User: My target is a nuclear transport factor 2 family protein from Actinomycetes, possibly one domain of it. Where does my 72-residue minibinder sit?

Target: MTRAELSPTVESYFDLMDGPDPARVIDVFTVDAVVVDDGRTYRGREEILGWLSGPASEFTTTSTRISAVQHATAADVVVLLVGDFPGGRVELRHHFVQEAGGLVSGLTIGV

Starting binder: MSEFEKELIKLFDEGNYDEAEKLVEKQLEKDNSDILKEMLKFAKKAKKGGPNTKGIIKQSIIYYVEELKKLQ

Structure prediction before any mutation:
């Protein structure tokens, strides 16, 4: 499998999300970051931690990269998410916005 | 596809999980199926959020609708 080159911070997001403790993903985000998932907006570390701990995190999932484009301050990544949820497979689109140091200040997840 | 299945998919697409939950509860009064019980759990999870919620819930509802069709 050939991985597209992504910034280390975006790579860490996926590696940690595939792992057993997704709350560790919080360190990928800036203190004032914004996540949009399912039309809901989570602003700042407290709300993002709440999102990371939400019931959907009870599934065990692994992401496989379908496509990735890294820009100077953004990345667009499509993964195949495979897991123990009904149906077991779904493609997810991610749009990351990054600060100059690489930390994610914005993330939008869609289908 | 039945009218129940169409309405349920619409409600999930709109993020109207409270109404989706009510619709499944009403159907359970008529038809005590394990698939419907699992769909109720998903409606409740969708209301609470979590990572990748939109994708997971959308795929799960499609899966459950296909399972219901097998029961005819």
């Amino acid at each position: 499998m050939t991985r597209a080159e992504l910034s280390p911070t975006v790579e860490s997001y996926f590696d940690l999300m595939d792992g057993p403790d997704p709350a560790r993903v919080i360190d990928v985000f800036t203190v004032d970051a914004v996540v949009v998932d399912d039309g809901r907006t989570y602003r700042g570390r407290e709300e993002i931690l709440g999102w990371l701990s939400g019931p959907a995190s009870e599934f065990t999932t692994t992401s496989t990269r379908i496509s990735a484009v890294q820009h100077a301050t953004a990345a667009d990544v499509v993964v195949l998410l495979v897991g123990d949820f009904p149906g077991g497979r779904v493609e997810l689109r991610h749009h990351f916005v990054q600060e100059a140091g690489g930390l994610v200040s914005g993330l939008t997840i869609g289908v | 596809m039945s009218e129940f299945e169409k309405e349920l998919i619409k409600l999930f697409d709109e993020g109207n999980y409270d109404e989706a939950e009510k619709l499944v509860e009403k159907q359970l009064e008529k038809d005590n199926s394990d698939i419907l019980k699992e769909m109720l759990k998903f409606a409740k999870k969708a209301k609470k959020g979590g990572p990748n919620t939109k994708g997971i819930i959308k795929q799960s509802i499609i899966y459950y609708v296909e399972e219901l069709k097998k029961l005819q």

Advisor: The site combines hydrophobic target residues, including Trp51, Phe59, Leu81, Phe85 and Pro86, with charged Asp37, Asp38 and Arg40. The binder meets it mainly through its third and fourth helices and the loop connecting them. All structures and binding outcomes here are computed, not measured.

User: What do G49D, S60W and Y63I do in the first trial?

Advisor: The modelled interaction gets much weaker. Originally, the binder's loop residue Gly49 forms a backbone hydrogen bond with target Ala56, while Ser60 and Tyr63 in the fourth helix rest against target Pro86. The variant has no reliable pose, so its contacts cannot explain the loss.

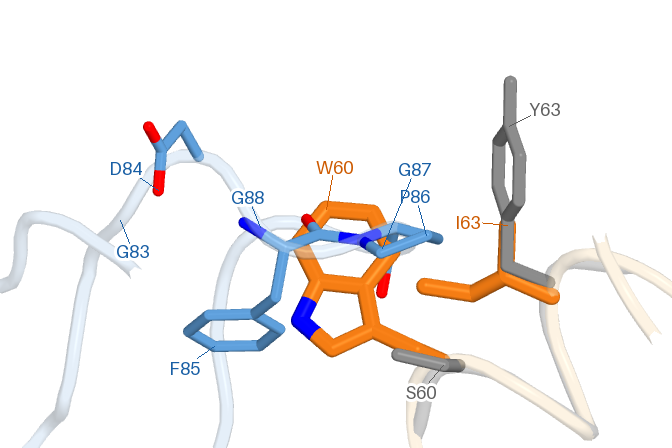
S60W and Y63I overlaid on the earlier pose near target Phe85, Pro86 and Gly87, with old side chains gray, new ones orange and target residues blue. Dashes in these pictures mark polar contacts in a single prediction; a bond that most other predictions lack is treated as absent in the text.

User: What about Q59N with Y63G?

Advisor: Again the modelled interaction is far weaker than the start's. Between them, binder Gln59 and Tyr63 cover target Phe85, Pro86, Gly87 and Val90. Shortening one and removing the other's side chain may strip away that packing, though the variant cannot be placed with confidence.

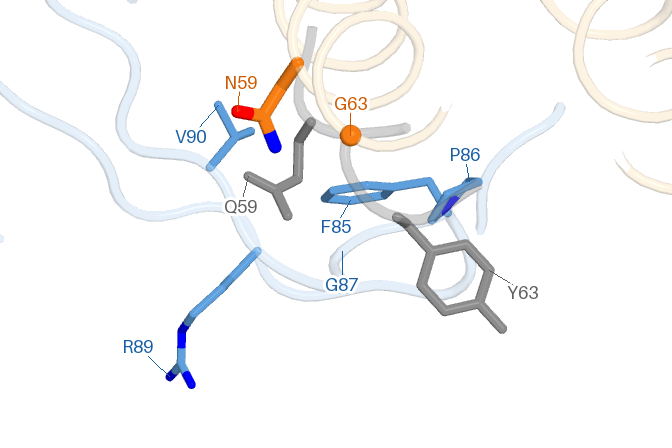
Q59N and Y63G beside target Phe85, Pro86, Gly87 and Val90.

User: And G50R with S60D?

Advisor: This pair greatly weakens the modelled interaction. In the starting binder, Gly50's backbone hydrogen-bonds to target Trp51, and Ser60 to the backbone of target Pro86. Both swaps put charge near nonpolar groups, a possible cost, but the new pose is uncertain.

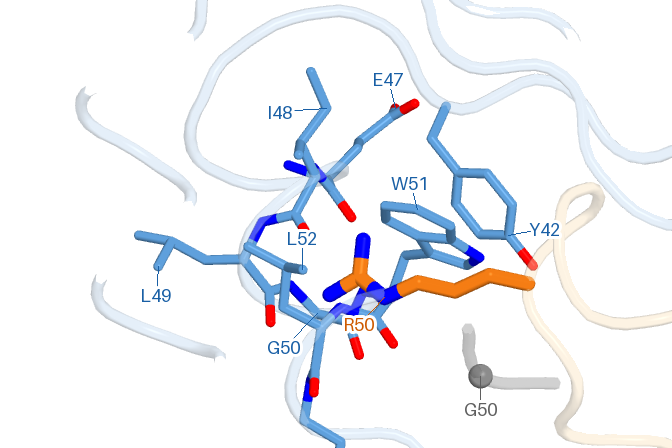
G50R overlaid on the earlier pose near target Tyr42, Trp51 and Leu52.

User: How do F42Y and P51I fare?

Advisor: The modelled interaction is about unchanged, so neither is kept. In the binder's third helix, Tyr42 touches target Phe59 and Pro86 just as phenylalanine does. In the loop, Ile51 keeps proline's contacts with target Met17, Trp51 and Leu52, losing Ser57. Both swaps preserve the side chain's general character, which may be why they are tolerated.

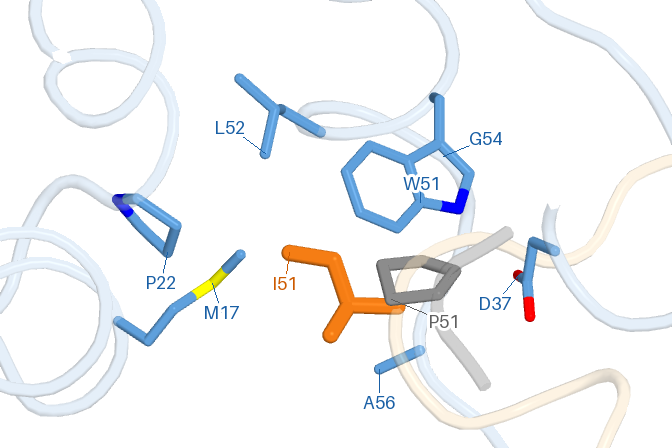
P51I beside target Met17, Trp51 and Leu52.

User: What does P51E do alone?

Advisor: It makes the modelled interaction weaker. No dependable pose emerges, but since isoleucine is tolerated here and glutamate is not, the target's Met17, Trp51 and Leu52 probably prefer a nonpolar partner.

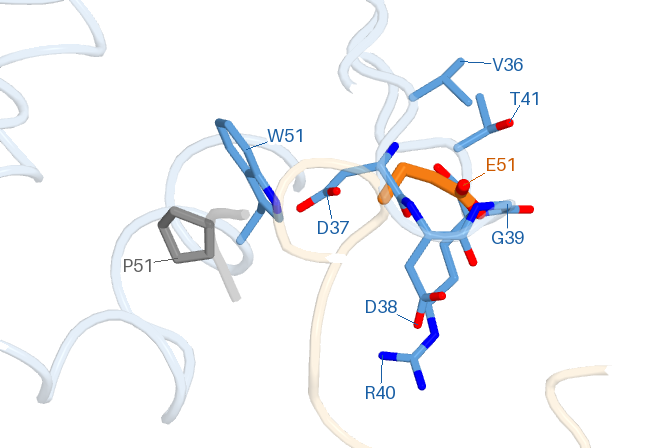
P51E overlaid on the earlier pose near target Asp37, Asp38, Arg40 and Trp51.

User: And G50W alone?

Advisor: The modelled interaction weakens, leaving the start as the best design so far. Binder Gly50 brings its backbone close to target Trp51, and a bulky ring may not fit that turn. This is an inference, as the variant's placement is unclear.

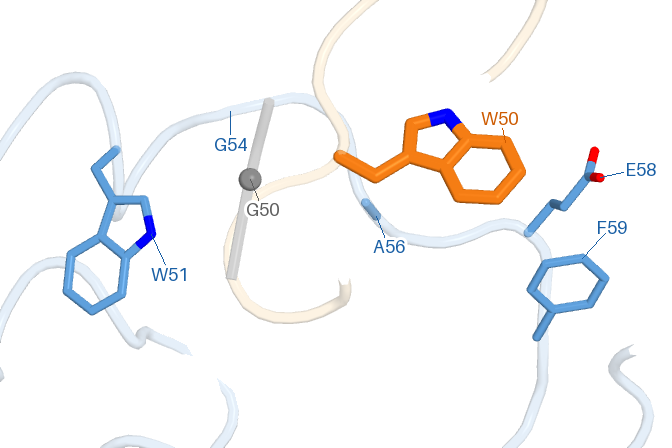
G50W near target Trp51, Gly54, Ala56 and Phe59.

User: What happens with K48R and Q59Y?

Advisor: The modelled interaction stays roughly level, and neither swap carries forward. Binder Arg48, ending the third helix, lies against target Pro55 as lysine does. Binder Tyr59 retains target Gly87 and Val90 but loses Phe85. Elsewhere, new hydrogen bonds to the target's Pro55 and Ser57 backbone may offset lost ones to Asp38 and Arg40.

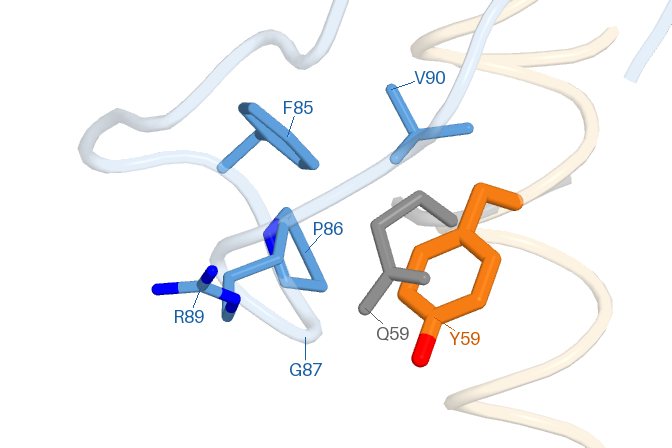
Q59Y beside target Phe85, Gly87 and Val90.

User: What about K54S in the loop?

Advisor: The modelled interaction gets stronger, making this the best design so far. Binder Lys54 only rests against target Asp38. Serine keeps that contact and adds hydrogen bonds to target Asp37, through both backbone and side chain, and to the backbone of target Ile109. A short hydroxyl side chain apparently fits here better than a long, positive one, despite the acidic neighbors.

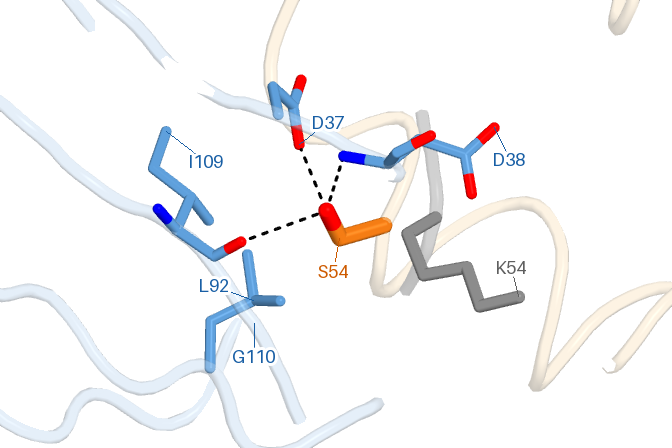
K54S beside target Asp37, Asp38 and Ile109.

User: On that design, what do G50A and Q59V do?

Advisor: Together they strengthen the modelled interaction, and both are kept. Binder Ala50 trades glycine's hydrogen bond to target Trp51 for packing against target Gly54 and Pro55. Binder Val59 touches target Phe85 and Val90, giving up Gly87. Compact nonpolar groups plausibly suit both surfaces, but neither swap can be credited alone.

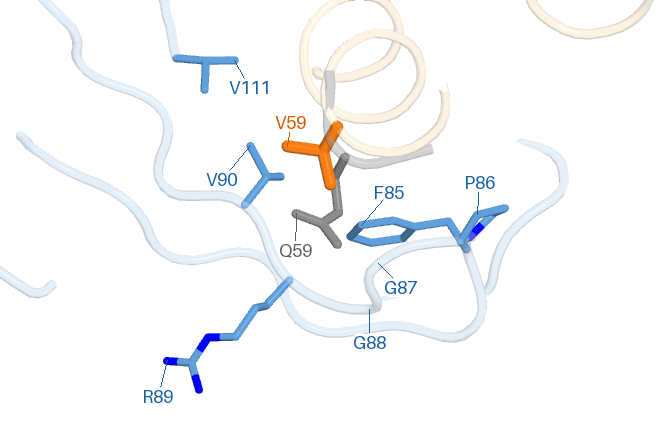
Q59V beside target Phe85, Gly87 and Val90.

User: How about S33N, F42I and N52K?

Advisor: The result is a stronger modelled interaction, so all three join the best design so far. Binder loop position 33 has no lasting target contact either way. Binder Ile42 loses phenylalanine's contacts with target Phe59 and Pro86, and position 52 shifts from target Leu81 and Leu92 to Ala56. Binder Ser54 regains a hydrogen bond to target Asp37 that lapses in the previous trial, and Val59 reaches target Gly87. These mixed changes do not clearly explain the gain.

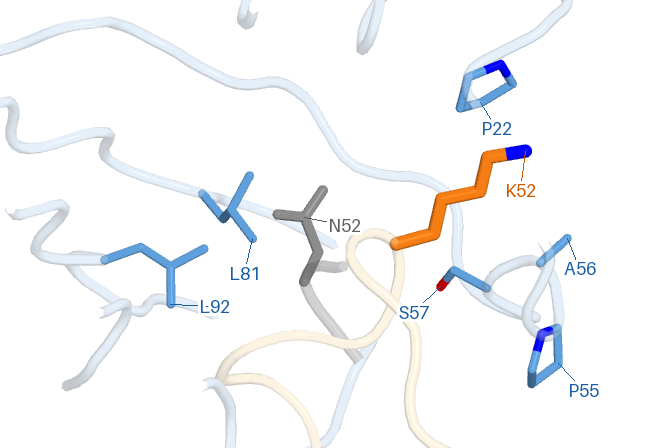
N52K near target Ala56, Leu81 and Leu92.

User: What does S54R do?

Advisor: The modelled interaction becomes far weaker. Binder Ser54 hydrogen-bonds to target Asp37 and touches Leu92. Arginine instead lies along target Asp37, Asp38 and Arg40 and bonds to target Tyr42, bringing its positive charge close to Arg40's. Binder Tyr17 and Gly55 also lose their hydrogen bonds to target Asp38. Bulk and repulsion probably both contribute, and serine stays.

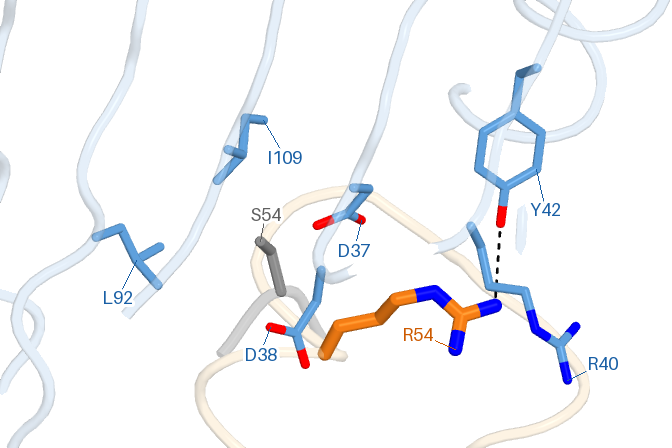
S54R beside target Asp37, Asp38, Arg40 and Tyr42.

User: And G55L with Y63L?

Advisor: They weaken the modelled interaction sharply and are dropped. Binder Leu55 touches target Asp38, Leu92 and Ile109 through Val111, but glycine's backbone bond to Asp38 disappears, as does binder Ser54's bond to target Asp37. Binder Leu63 keeps tyrosine's contacts with target Pro86 and Gly87. Added packing may not repay the lost hydrogen bonds, although the two swaps are not separated.

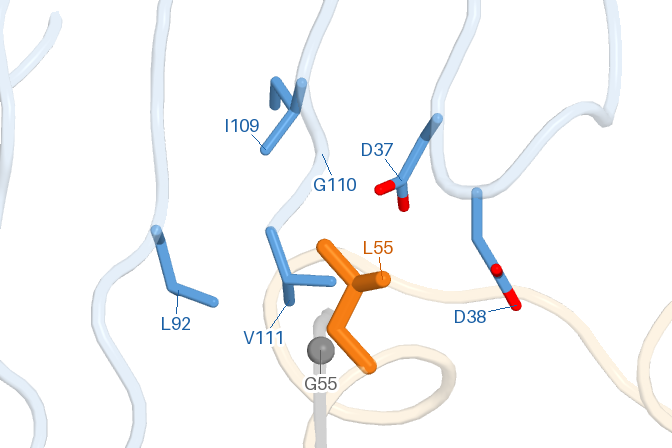
G55L beside target Asp38, Leu92, Ile109 and Val111.

User: What comes of K45I and K52T?

Advisor: The modelled interaction grows stronger, and this becomes the best design so far. Binder Ile45, in the third helix, still touches target Glu58, without lysine's salt bridge. Binder Thr52 keeps target Ala56, adds Ser57 and hydrogen-bonds to the backbone of Pro55. That bond may outweigh the lost charge pair, but the gain belongs to both swaps together.

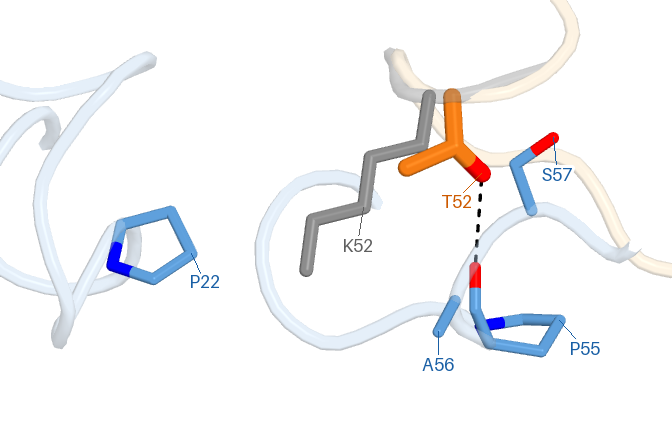
K52T beside target Pro55, Ala56 and Ser57.

User: What about E14G with K48S?

Advisor: There is little change in the modelled interaction, so neither is adopted. Position 14, in the binder's first helix, only grazes target Gly39 before and after. Binder Ser48 meets target Pro55 as lysine and arginine do, suggesting this contact needs neither length nor charge.

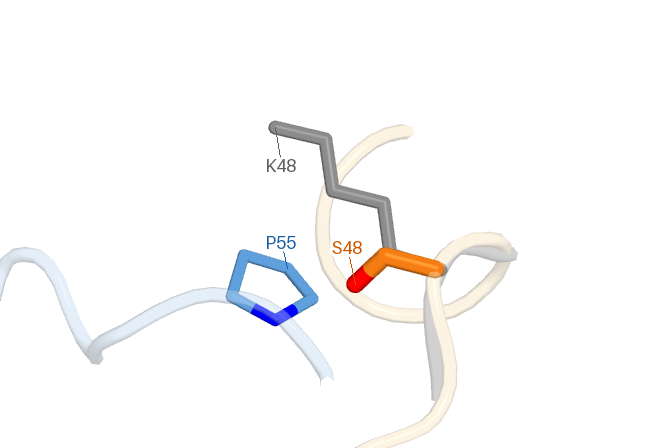
K48S beside target Pro55.

User: How do F12Y, I56V and S60D fare?

Advisor: The modelled interaction ends up much weaker, and none is kept. Binder position 12, in the first helix, loses its faint contact with target Asp38. In the fourth helix, Val56 retains target Phe59 and Phe85 but lacks isoleucine's reach to Leu81. Binder Asp60 still touches target Pro86 but loses serine's hydrogen bond, presumably because a carboxylate cannot donate one to a backbone carbonyl. Any of these could contribute.

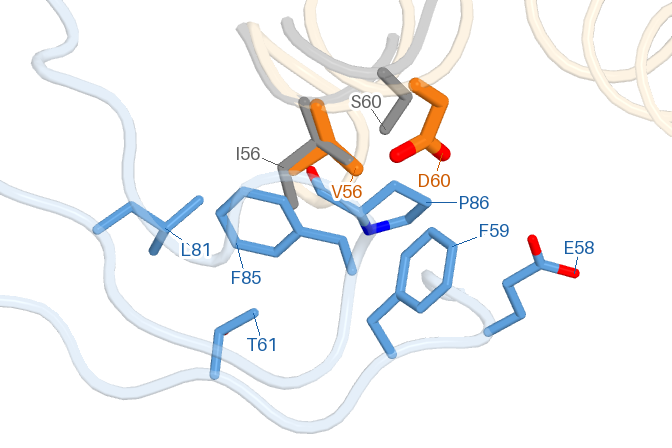
I56V and S60D beside target Phe59, Leu81, Phe85 and Pro86.

User: And S54Y with Y64V?

Advisor: This trial leaves the modelled interaction far weaker, so both are discarded. Binder Tyr54 lies against target Asp37, Asp38 and Arg40 without serine's hydrogen bond, and the backbone bonds from binder Ala46 and Lys47 to target Arg40 vanish. Binder Val64, like tyrosine, touches target Pro86. Crowding at 54 would fit the lysine and arginine results, though Y64V may share the blame.

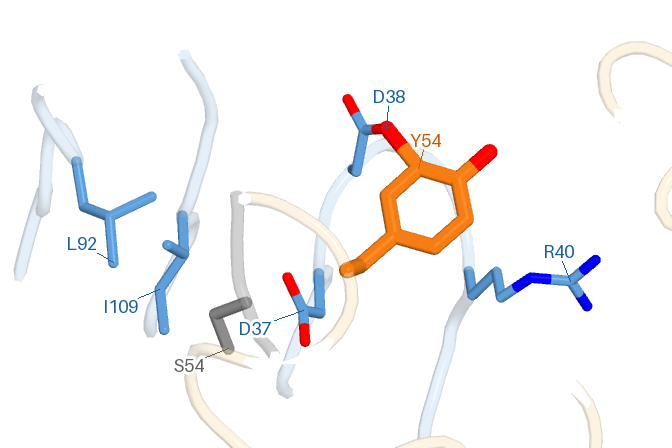
S54Y beside target Asp37, Asp38 and Arg40.

User: Which design is best overall?

Advisor: The one carrying S33N, F42I, K45I, G50A, N52T, K54S and Q59V. Its modelled interaction is much stronger than the start's, and its interface is predicted with confidence.

Final binder: MSEFEKELIKLFDEGNYDEAEKLVEKQLEKDNNDILKEMLKIAKIAKKGAPTTSGIIKVSIIYYVEELKKLQ

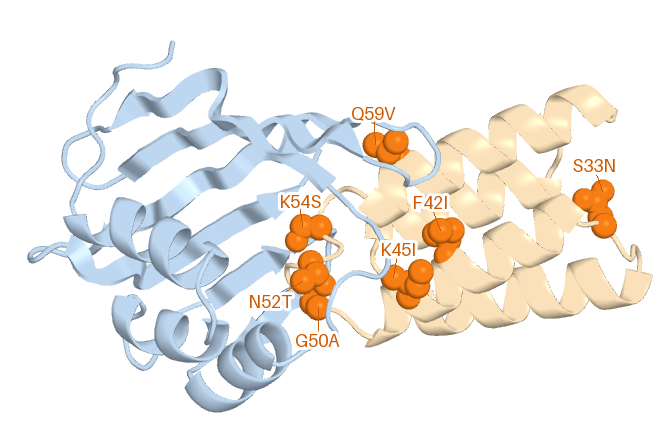
The final complex, with the target pale blue, the binder pale orange and side chains that differ from the start as orange spheres.

User: What does this target want from a binder?

Advisor: The predictions favor a compact loop that hydrogen-bonds closely to the target. The clearest case is binder Ser54, a small hydroxyl side chain facing target Asp37. Position 51 favors a nonpolar residue against target Met17, Trp51 and Leu52. Combined swaps also support binder Ala50 against target Gly54, Thr52 bonding to target Pro55, and Gly55 bonding to target Asp38.

In the fourth helix, the favored design places hydrophobic Ile56 against target Phe59, Leu81 and Phe85, and Val59 against target Val90. Binder Ser60 hydrogen-bonds to target Pro86, which binder Tyr63 and Tyr64 also cover. The third helix holds target Arg40 through its backbone and appears to need no positive charge at 45 or 48.

The predictions disfavor bulk at binder positions 50 and 54 and negative charge at 51. Less certainly, because those swaps come in groups, they also disfavor enlarging Gly55, shortening Ile56 or replacing Ser60.